Mutating a helical minibinder against an NlpC/P60 protein

The target is an NlpC/P60 family protein from Desulfovibrio. Its site is made largely of loops, with short stretches of strand and helix, and mixes prolines and aromatic rings with charged side chains.

Target sequence: MMDLDQYVGLPWKLGGRDSRGLDCFGLVRLVLAEQAGILLPDWLDDPDALARSVSDRCRAFERHRPDMDFFLPVPPFRQQVLDIAAFFRGGVMWHMGILVEYPDIILHIEDTTGSQRESLSRRPDLRAQLGGFYRARCR

The binder has 66 residues and presents two helices to this surface.

Starting binder sequence: RRRLSAATREQIRELRAKYLAKMREAEEEVDRLRASGGGNEEEIRKIEFNAQLNFDEYLRQLAALQ

A model of the two together, with the target as the first chain:
Amino acid sequence: MMDLDQYVGLPWKLGGRDSRGLDCFGLVRLVLAEQAGILLPDWLDDPDALARSVSDRCRAFERHRPDMDFFLPVPPFRQQVLDIAAFFRGGVMWHMGILVEYPDIILHIEDTTGSQRESLSRRPDLRAQLGGFYRARCR
Amino acid sequence: RRRLSAATREQIRELRAKYLAKMREAEEEVDRLRASGGGNEEEIRKIEFNAQLNFDEYLRQLAALQ
């Protein structure tokens, strides 16, 4: 059994990539690196990835998506621990988390709360925006 | 958040078990259809659509218990 509770209660930081401060992508990247040995790029050399605006950060994700093959869609009943939950507004990804307990408990981080384990059942705002689960591949 | 009663925890456990059994059945049927060769894509899409509906319903029922 993986111990994913170590990632709860970590502080939010735009562009953060370690446990002293993380944004939504930073948390997912850290967990995949440490628990699965899957190394995602950190994109700290892309100024849009560090933009204050959510819209600008979403454009950075969309810019890099075609060059990355780590986003493999997972059918609705086959998500597993360490799959990425992706959240969309107007067709653009704006937030993500990582599944820690099948079928619905994610670990994710938000500016106001730091990192938390949450059931999607308690977050109707996120549930409405869930585009699906995605599986990272080793590169 | 608030503590859940023992009765509510049992209801959640039962809800989860029922959902997991449904998803196991869906997984087994998709796997069977794929092992039988081509021509089953429409049936698989129907099962996957139904699985999405079951997930949405599970989340709604779970929210109602909490």
């Amino acid at each position: 059994m993986m111990d994913l509770d170590q990632y709860v209660g970590l502080p939010w930081k735009l562009g953060g990539r370690d446990s002293r401060g993380l944004d939504c992508f930073g948390l997912v990247r850290l967990v995949l690196a440490e628990q699965a040995g899957i190394l995602l790029p950190d994109w700290l050399d892309d100024p849009d990835a560090l933009a204050r605006s959510v819209s600008d950060r979403c454009r950075a994700f969309e810019r890099h998506r075609p060059d990355m093959d780590f986003f493999l869609p997972v059918p609705p009943f086959r998500q597993q621990v360490l799959d990425i939950a992706a959240f969309f507004r107007g067709g653009v990804m704006w937030h993500m988390g990582i599944l820690v307990e099948y079928p619905d408990i994610i670990l994710h981080i938000e500016d106001t709360t730091g990192s938390q384990r949450e059931s999607l059942s308690r977050r109707p705002d996120l549930r409405a925006q869930l585009g699906g689960f995605y599986r990272a591949r080793c590169r | 958040r608030r503590r859940l009663s023992a009765a509510t925890r049992e209801q959640i456990r039962e809800l989860r078990a029922k959902y997991l059994a449904k998803m196991r059945e869906a997984e087994e049927e998709v796997d069977r259809l794929r092992a039988s060769g081509g021509g089953n894509e429409e049936e698989i899409r129907k099962i996957e659509f139904n699985a999405q509906l079951n997930f949405d319903e599970y989340l709604r029922q779970l929210a109602a218990l909490q």

All structures and outcomes here come from computational prediction, not measurement, and real binding may differ. Each candidate is made from and compared with the parent sequence, meaning the best design so far.

Candidate 1, R1P+L62F, is predicted to bind much more weakly. In the parent sequence, the binder's N-terminal Arg1 lies near the like-charged target Arg122, and Leu62 in helix 2 rests against target Ser121. Removing that repulsion might be expected to help, yet the candidate cannot be placed reliably on the target. The phenylalanine may be too bulky, though its effect cannot be separated from the proline's. Neither mutation is kept.

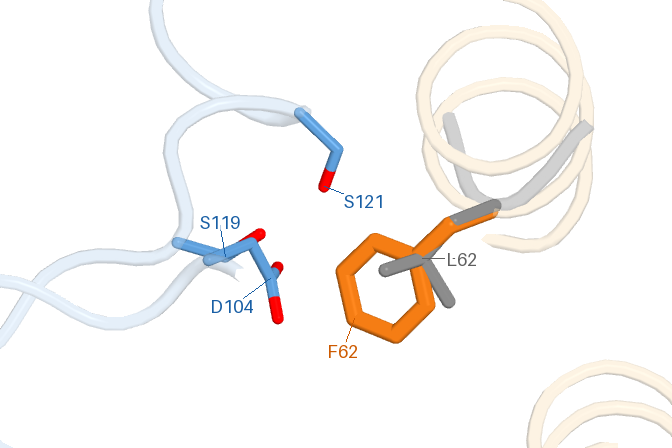
L62F near target Asp104, Ser119 and Ser121, with the old side chain gray, the new one orange and target residues blue. Only one of the repeated predictions is pictured each time, with dashes for its possible hydrogen bonds; only those that persist from model to model count as bonds in the text.

Candidate 2 carries Y58F+A63G and is predicted to bind more tightly. Both positions are in helix 2. Without its hydroxyl, the ring at 58 keeps target Pro103 and also reaches Asp104, while Gly63 only grazes target Ser121, where alanine sat snugly. Binder Arg16 trades a hydrogen bond to the backbone of target Tyr102 for a salt bridge with Asp104. A less polar ring may settle more easily beside the proline, but either mutation could be responsible. This becomes the parent sequence.

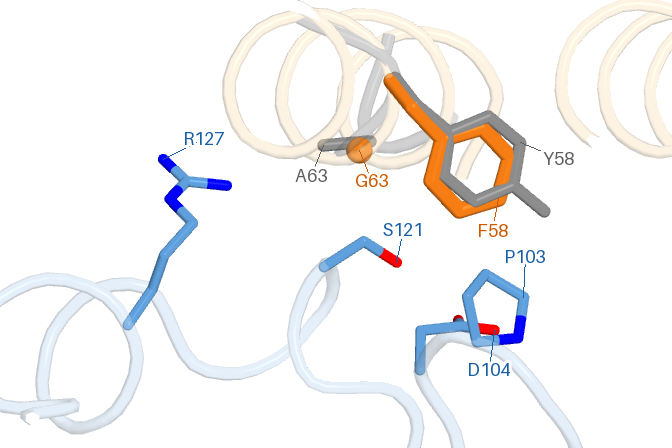
Y58F+A63G with target Pro103, Asp104, Ser121 and Arg127.

With Y19V+F58N, candidate 3 is predicted to bind far more weakly and is dropped. Tyr19 in binder helix 1 had covered target Tyr102 and Pro103, and Phe58 had met Pro103 and Asp104. With both rings replaced by smaller side chains, no dependable binding mode emerges, plausibly because too much nonpolar surface is gone.

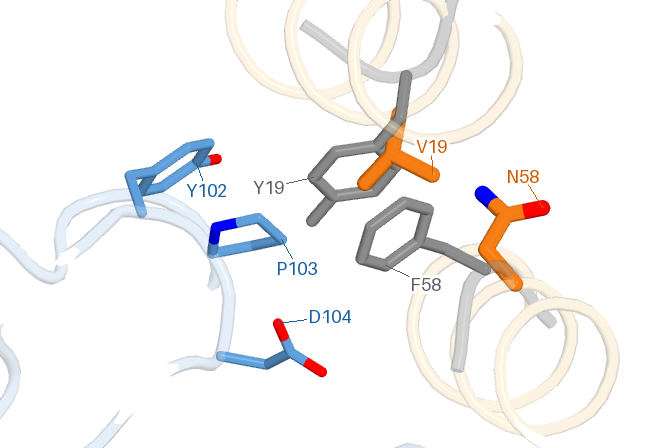
Y19V+F58N with target Tyr102, Pro103 and Asp104.

Y19H alone, candidate 4, leaves predicted binding about the same. The binder shifts so that His19 lies against target Phe77 instead of Tyr102 and Pro103. Binder Leu20 also moves to Phe77, and Arg16 loses its salt bridge to target Asp104. Gains and losses appear to balance, suggesting that a smaller, more polar ring is tolerated here. The parent sequence keeps Tyr19.

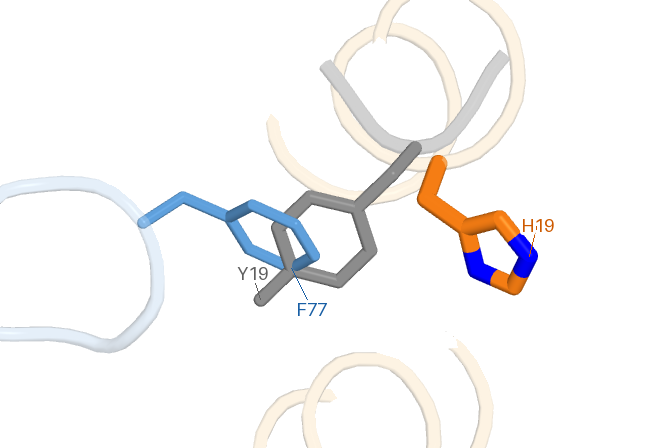
Y19H beside target Phe77.

Candidate 5, E27D+F55Y, is predicted to bind more weakly. In helix 1, the shorter Asp27 retains the salt bridge to target Arg78 but loses the glutamate's packing against Phe77 and Arg78. In helix 2, Phe55 had touched target Pro103 and Phe133. After a shift in pose, Tyr55 sits among target Pro76, Phe77, Gln79, Leu130 and Phe133, hydrogen bonding to Gln79 and the Pro103 backbone. The richer contacts bring no net benefit, perhaps because burying a hydroxyl or shortening residue 27 costs more. Both are set aside.

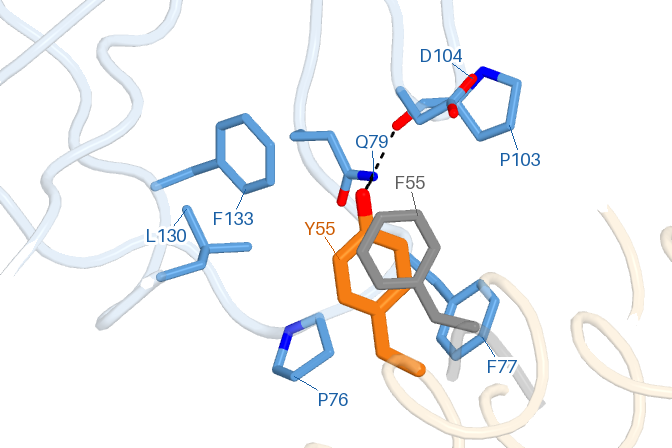
F55Y among target Pro76, Phe77, Gln79, Pro103, Asp104, Leu130 and Phe133.

For D31W+G63D, candidate 6, the prediction is much weaker binding. Tryptophan removes the salt bridge from Asp31 in helix 1 to target Arg78, and aspartate puts a charge where Gly63 had just brushed target Ser121. Either could be costly, and the modelled complex is too uncertain to tell which. The parent sequence stands.

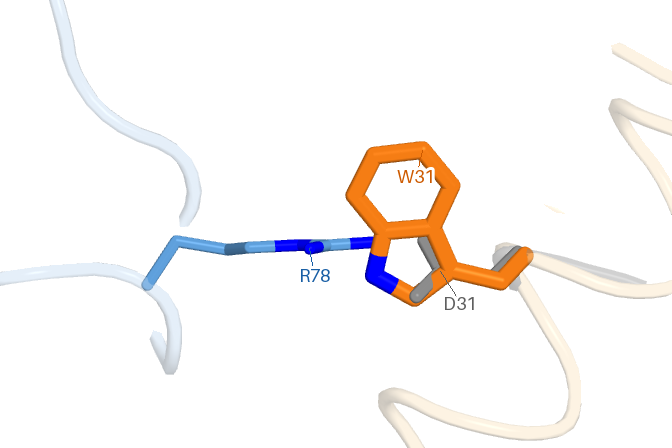
D31W beside target Arg78.

Candidate 7 is the single mutation L62A, and it is predicted to bind far more weakly. Leu62 had leaned on target Ser121, whereas Ala62 hardly reaches target Pro103 in a different binding arrangement. The leucine's bulk seems to help seat this end of helix 2, and it stays.

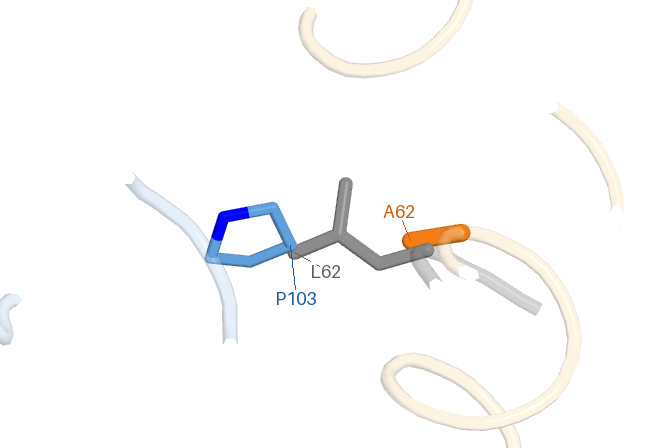
L62A near target Pro103.

M23F+Q52I, candidate 8, is predicted to bind about as tightly as the parent sequence. In helix 1, Met23 had touched only target Phe77, while Phe23 spreads along the target loop from Pro75 to Arg78. In helix 2, Ile52 keeps only a glancing version of the glutamine's contact with target Pro76. The binder shifts and its Arg16 salt bridge breaks, so these losses may offset the broader aromatic contact. Neither mutation is adopted.

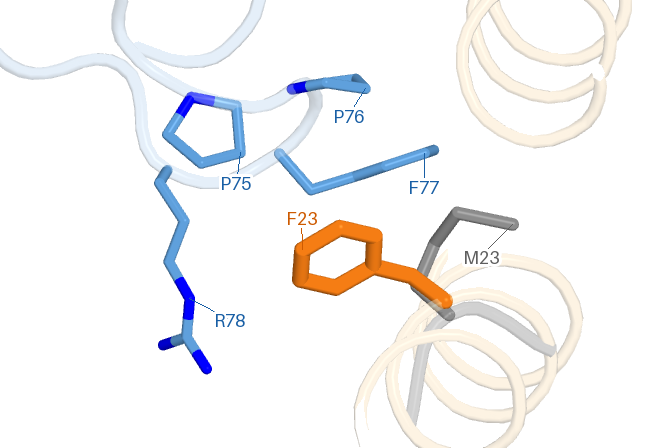
M23F with target Pro75, Pro76, Phe77 and Arg78.

Candidate 9 combines E27I+L59Y and is predicted to bind more weakly. Ile27 still touches target Phe77 but cannot pair with Arg78. Leu59 in helix 2 had nestled among target Leu120, Ser121 and Arg127. The binder now docks differently, with Tyr59 against target Pro73 and hydrogen bonded to Tyr134. The ring may not fit the leucine's place, although the lost salt bridge could matter too. The pair is discarded.

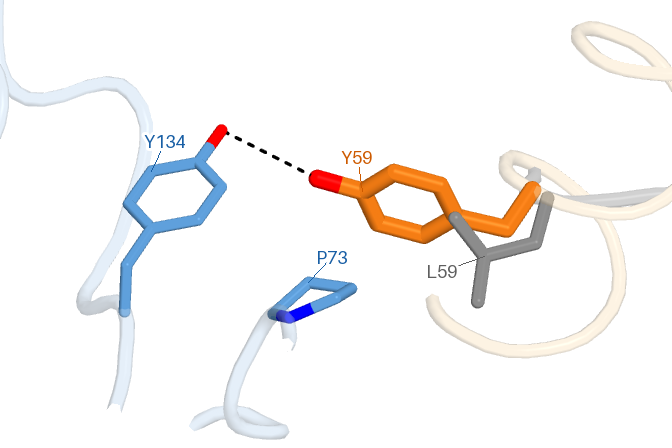
L59Y with target Pro73 and Tyr134.

On its own, L59F makes candidate 10 bind much more weakly in the prediction. The leucine's contacts with target Leu120, Ser121 and Arg127 give way to a complex with no trustworthy placement. Since phenylalanine is also hydrophobic, size or shape is the likely problem, in keeping with the tyrosine result. Leu59 is retained.

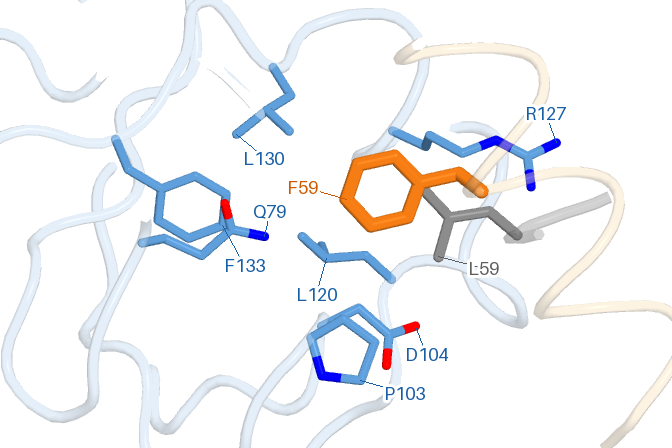
L59F among target Gln79, Pro103, Asp104, Leu120, Arg127, Leu130 and Phe133.

Candidate 11, F55A+Q66L, is predicted to bind far more weakly and is not kept. Alanine strips away the ring that met target Pro103 and Phe133, and leucine replaces the binder's terminal Gln66, which lay against target Arg122. No clear docking is found. A gap left by Phe55 is a plausible cause, but that mutation is not tested alone.

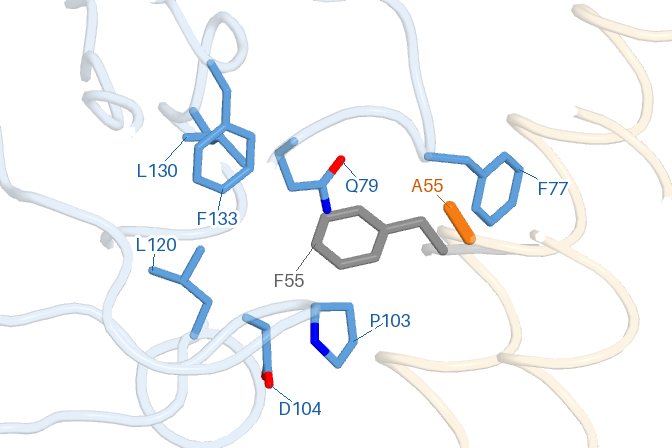
F55A among target Phe77, Gln79, Pro103, Asp104, Leu120, Leu130 and Phe133.

With Q52L, candidate 12 is predicted to bind more tightly and becomes the parent sequence. Leu52 touches target Pro76 as glutamine did, but offers the proline ring a nonpolar partner. The pose shifts: binder Tyr19 leaves target Tyr102 and Pro103 for Phe77, Leu20 joins it there, Met23 gains target Pro76, and the Arg16 salt bridge is lost. Similar movements brought no gain in candidates 4 and 8, so the shift alone is an unlikely explanation. Leucine's shape may matter as well, although the earlier isoleucine was tried only alongside M23F.

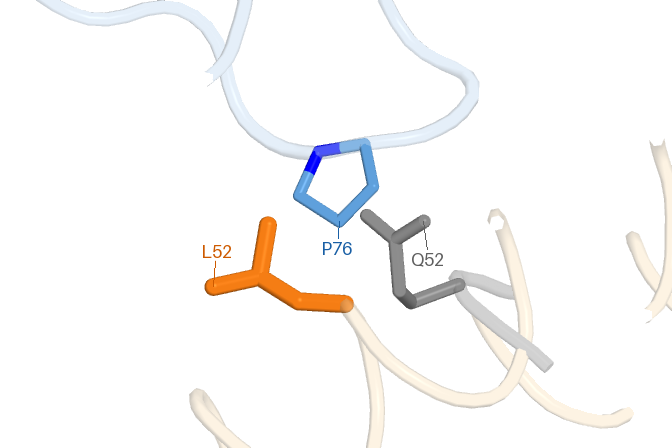
Q52L beside target Pro76.

Candidate 13 carries D56E+F58Y, and its predicted binding is much weaker. Asp56 in helix 2 had held target Arg127 through a salt bridge and a backbone hydrogen bond, but the longer Glu56 scarcely meets it. Tyr58 keeps target Pro103 and loses Phe77, while helix 1 slides back toward target Tyr102 and Pro103. This agrees with a preference for phenylalanine at 58, though the loosened hold on Arg127 could equally explain it. Both mutations are dropped.

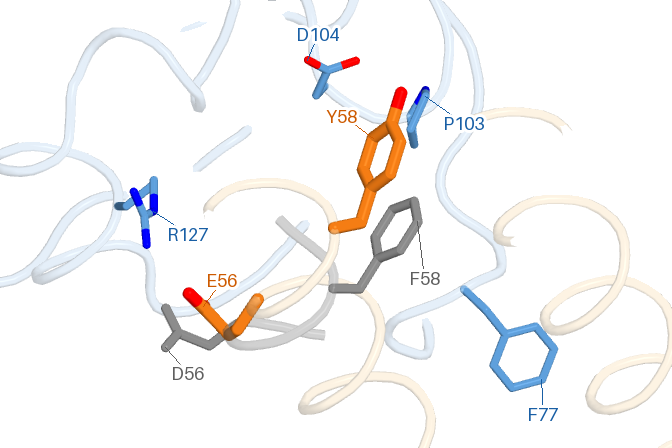
D56E+F58Y with target Phe77, Pro103, Asp104 and Arg127.

R16Y+D56R, candidate 14, is predicted to bind more tightly. In helix 1, Tyr16 lies against target Tyr102, which Arg16 had only skimmed. Arg56 gives up the aspartate's salt bridge, instead running along target Arg127 and Ala128 and hydrogen bonding to the backbone of Arg127, Ala128 and Leu130. A long hydrogen bond donor suits exposed backbone carbonyls, which may outweigh the nearby like charge. Binder Leu52 moves from target Pro76 to Gly131, and Leu62 leaves target Ser121. The credit cannot be divided between the mutations, and both enter the parent sequence.

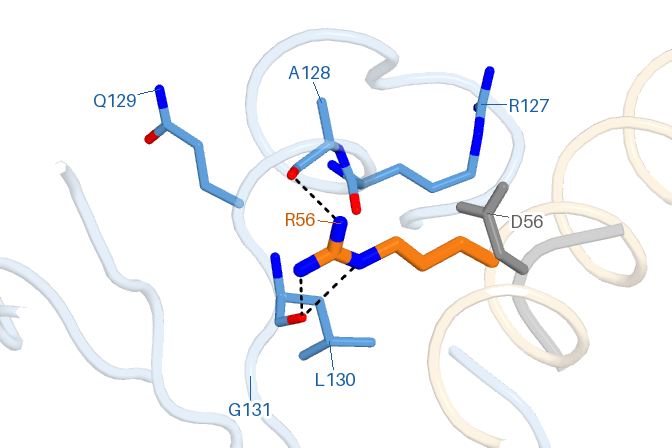
D56R with target Arg127, Ala128, Gln129, Leu130 and Gly131.

Candidate 15, L59N+R60Q, is predicted to bind far more weakly. In the parent sequence, Leu59 fits against target Asp104, Ser121 and Arg127, and its helix 2 neighbour Arg60 also lies along Arg127. With amides at both positions, the binder's location becomes uncertain. Losing the leucine's nonpolar surface is a reasonable explanation, with a possible contribution from shortening residue 60. Neither is carried forward.

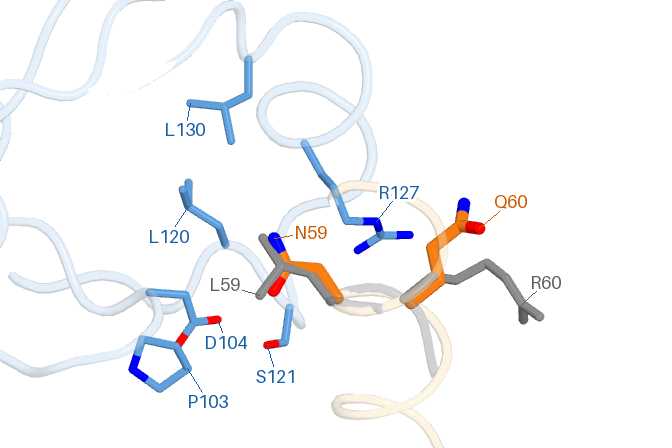
L59N+R60Q with target Pro103, Asp104, Leu120, Ser121, Arg127 and Leu130.

E28A+G38E, candidate 16, leaves predicted binding essentially unchanged. Binder position 28 in helix 1 and position 38 in a loop make no persistent contact with the target before or after mutation, which probably explains the indifference. The parent sequence is retained.

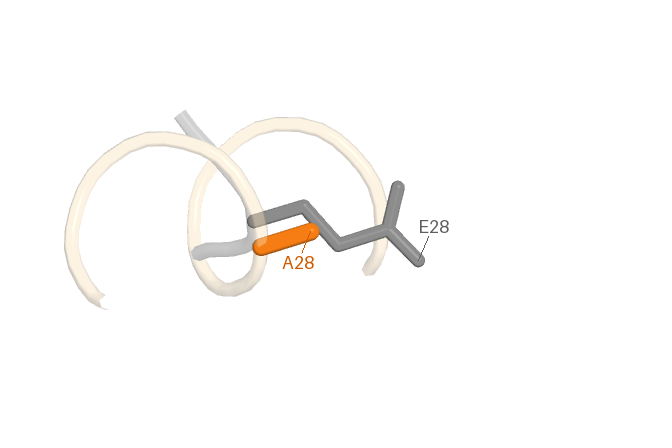
E28A, with no target residue close enough to be drawn.

The best design overall is candidate 14, which carries R16Y+Q52L+D56R+Y58F+A63G. It is predicted to bind much more tightly than the starting binder, and its interface is modelled with confidence.

Final binder sequence: RRRLSAATREQIRELYAKYLAKMREAEEEVDRLRASGGGNEEEIRKIEFNALLNFREFLRQLGALQ

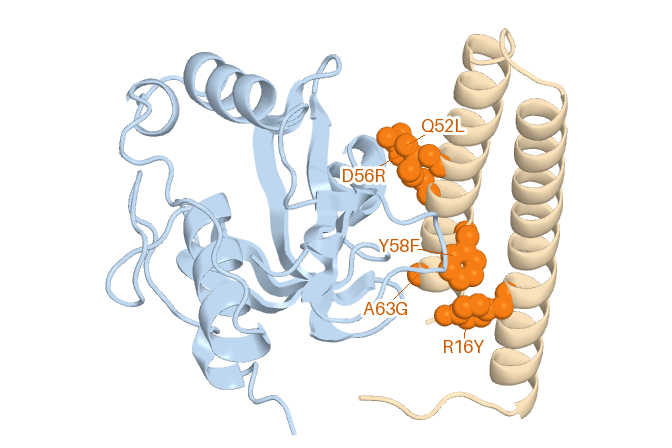
The whole final complex, with the target pale blue, the binder pale orange and side chains that differ from the start as orange spheres.

The predictions favor a binder that surrounds target Phe77 with nonpolar surface, supplied here by Tyr19, Leu20, Met23, Phe55 and Phe58. Phenylalanine appears to suit both 55, which also reaches target Leu130 and Phe133, and 58, which also covers target Pro103. Candidates with tyrosine or a small residue at either position fare worse, though always alongside another change. Binder positions 19 and 23 seem more forgiving, accepting histidine and phenylalanine respectively.

The clearest evidence, from single mutations, favors leucine at binder positions 52, 59 and 62. Aromatic rings at 59 and alanine at 62 are best avoided, even though Leu62 no longer touches target Ser121 in the final model. Paired mutations also caution against asparagine at 59 and phenylalanine at 62.

Around this core, and again on the evidence of pairs, the predictions favor tyrosine at 16 against target Tyr102, glutamate at 27 to pair with target Arg78, and arginine at 56 to hydrogen bond with the target backbone around Arg127. They give no support to enlarging a side chain simply so that it touches more of the target.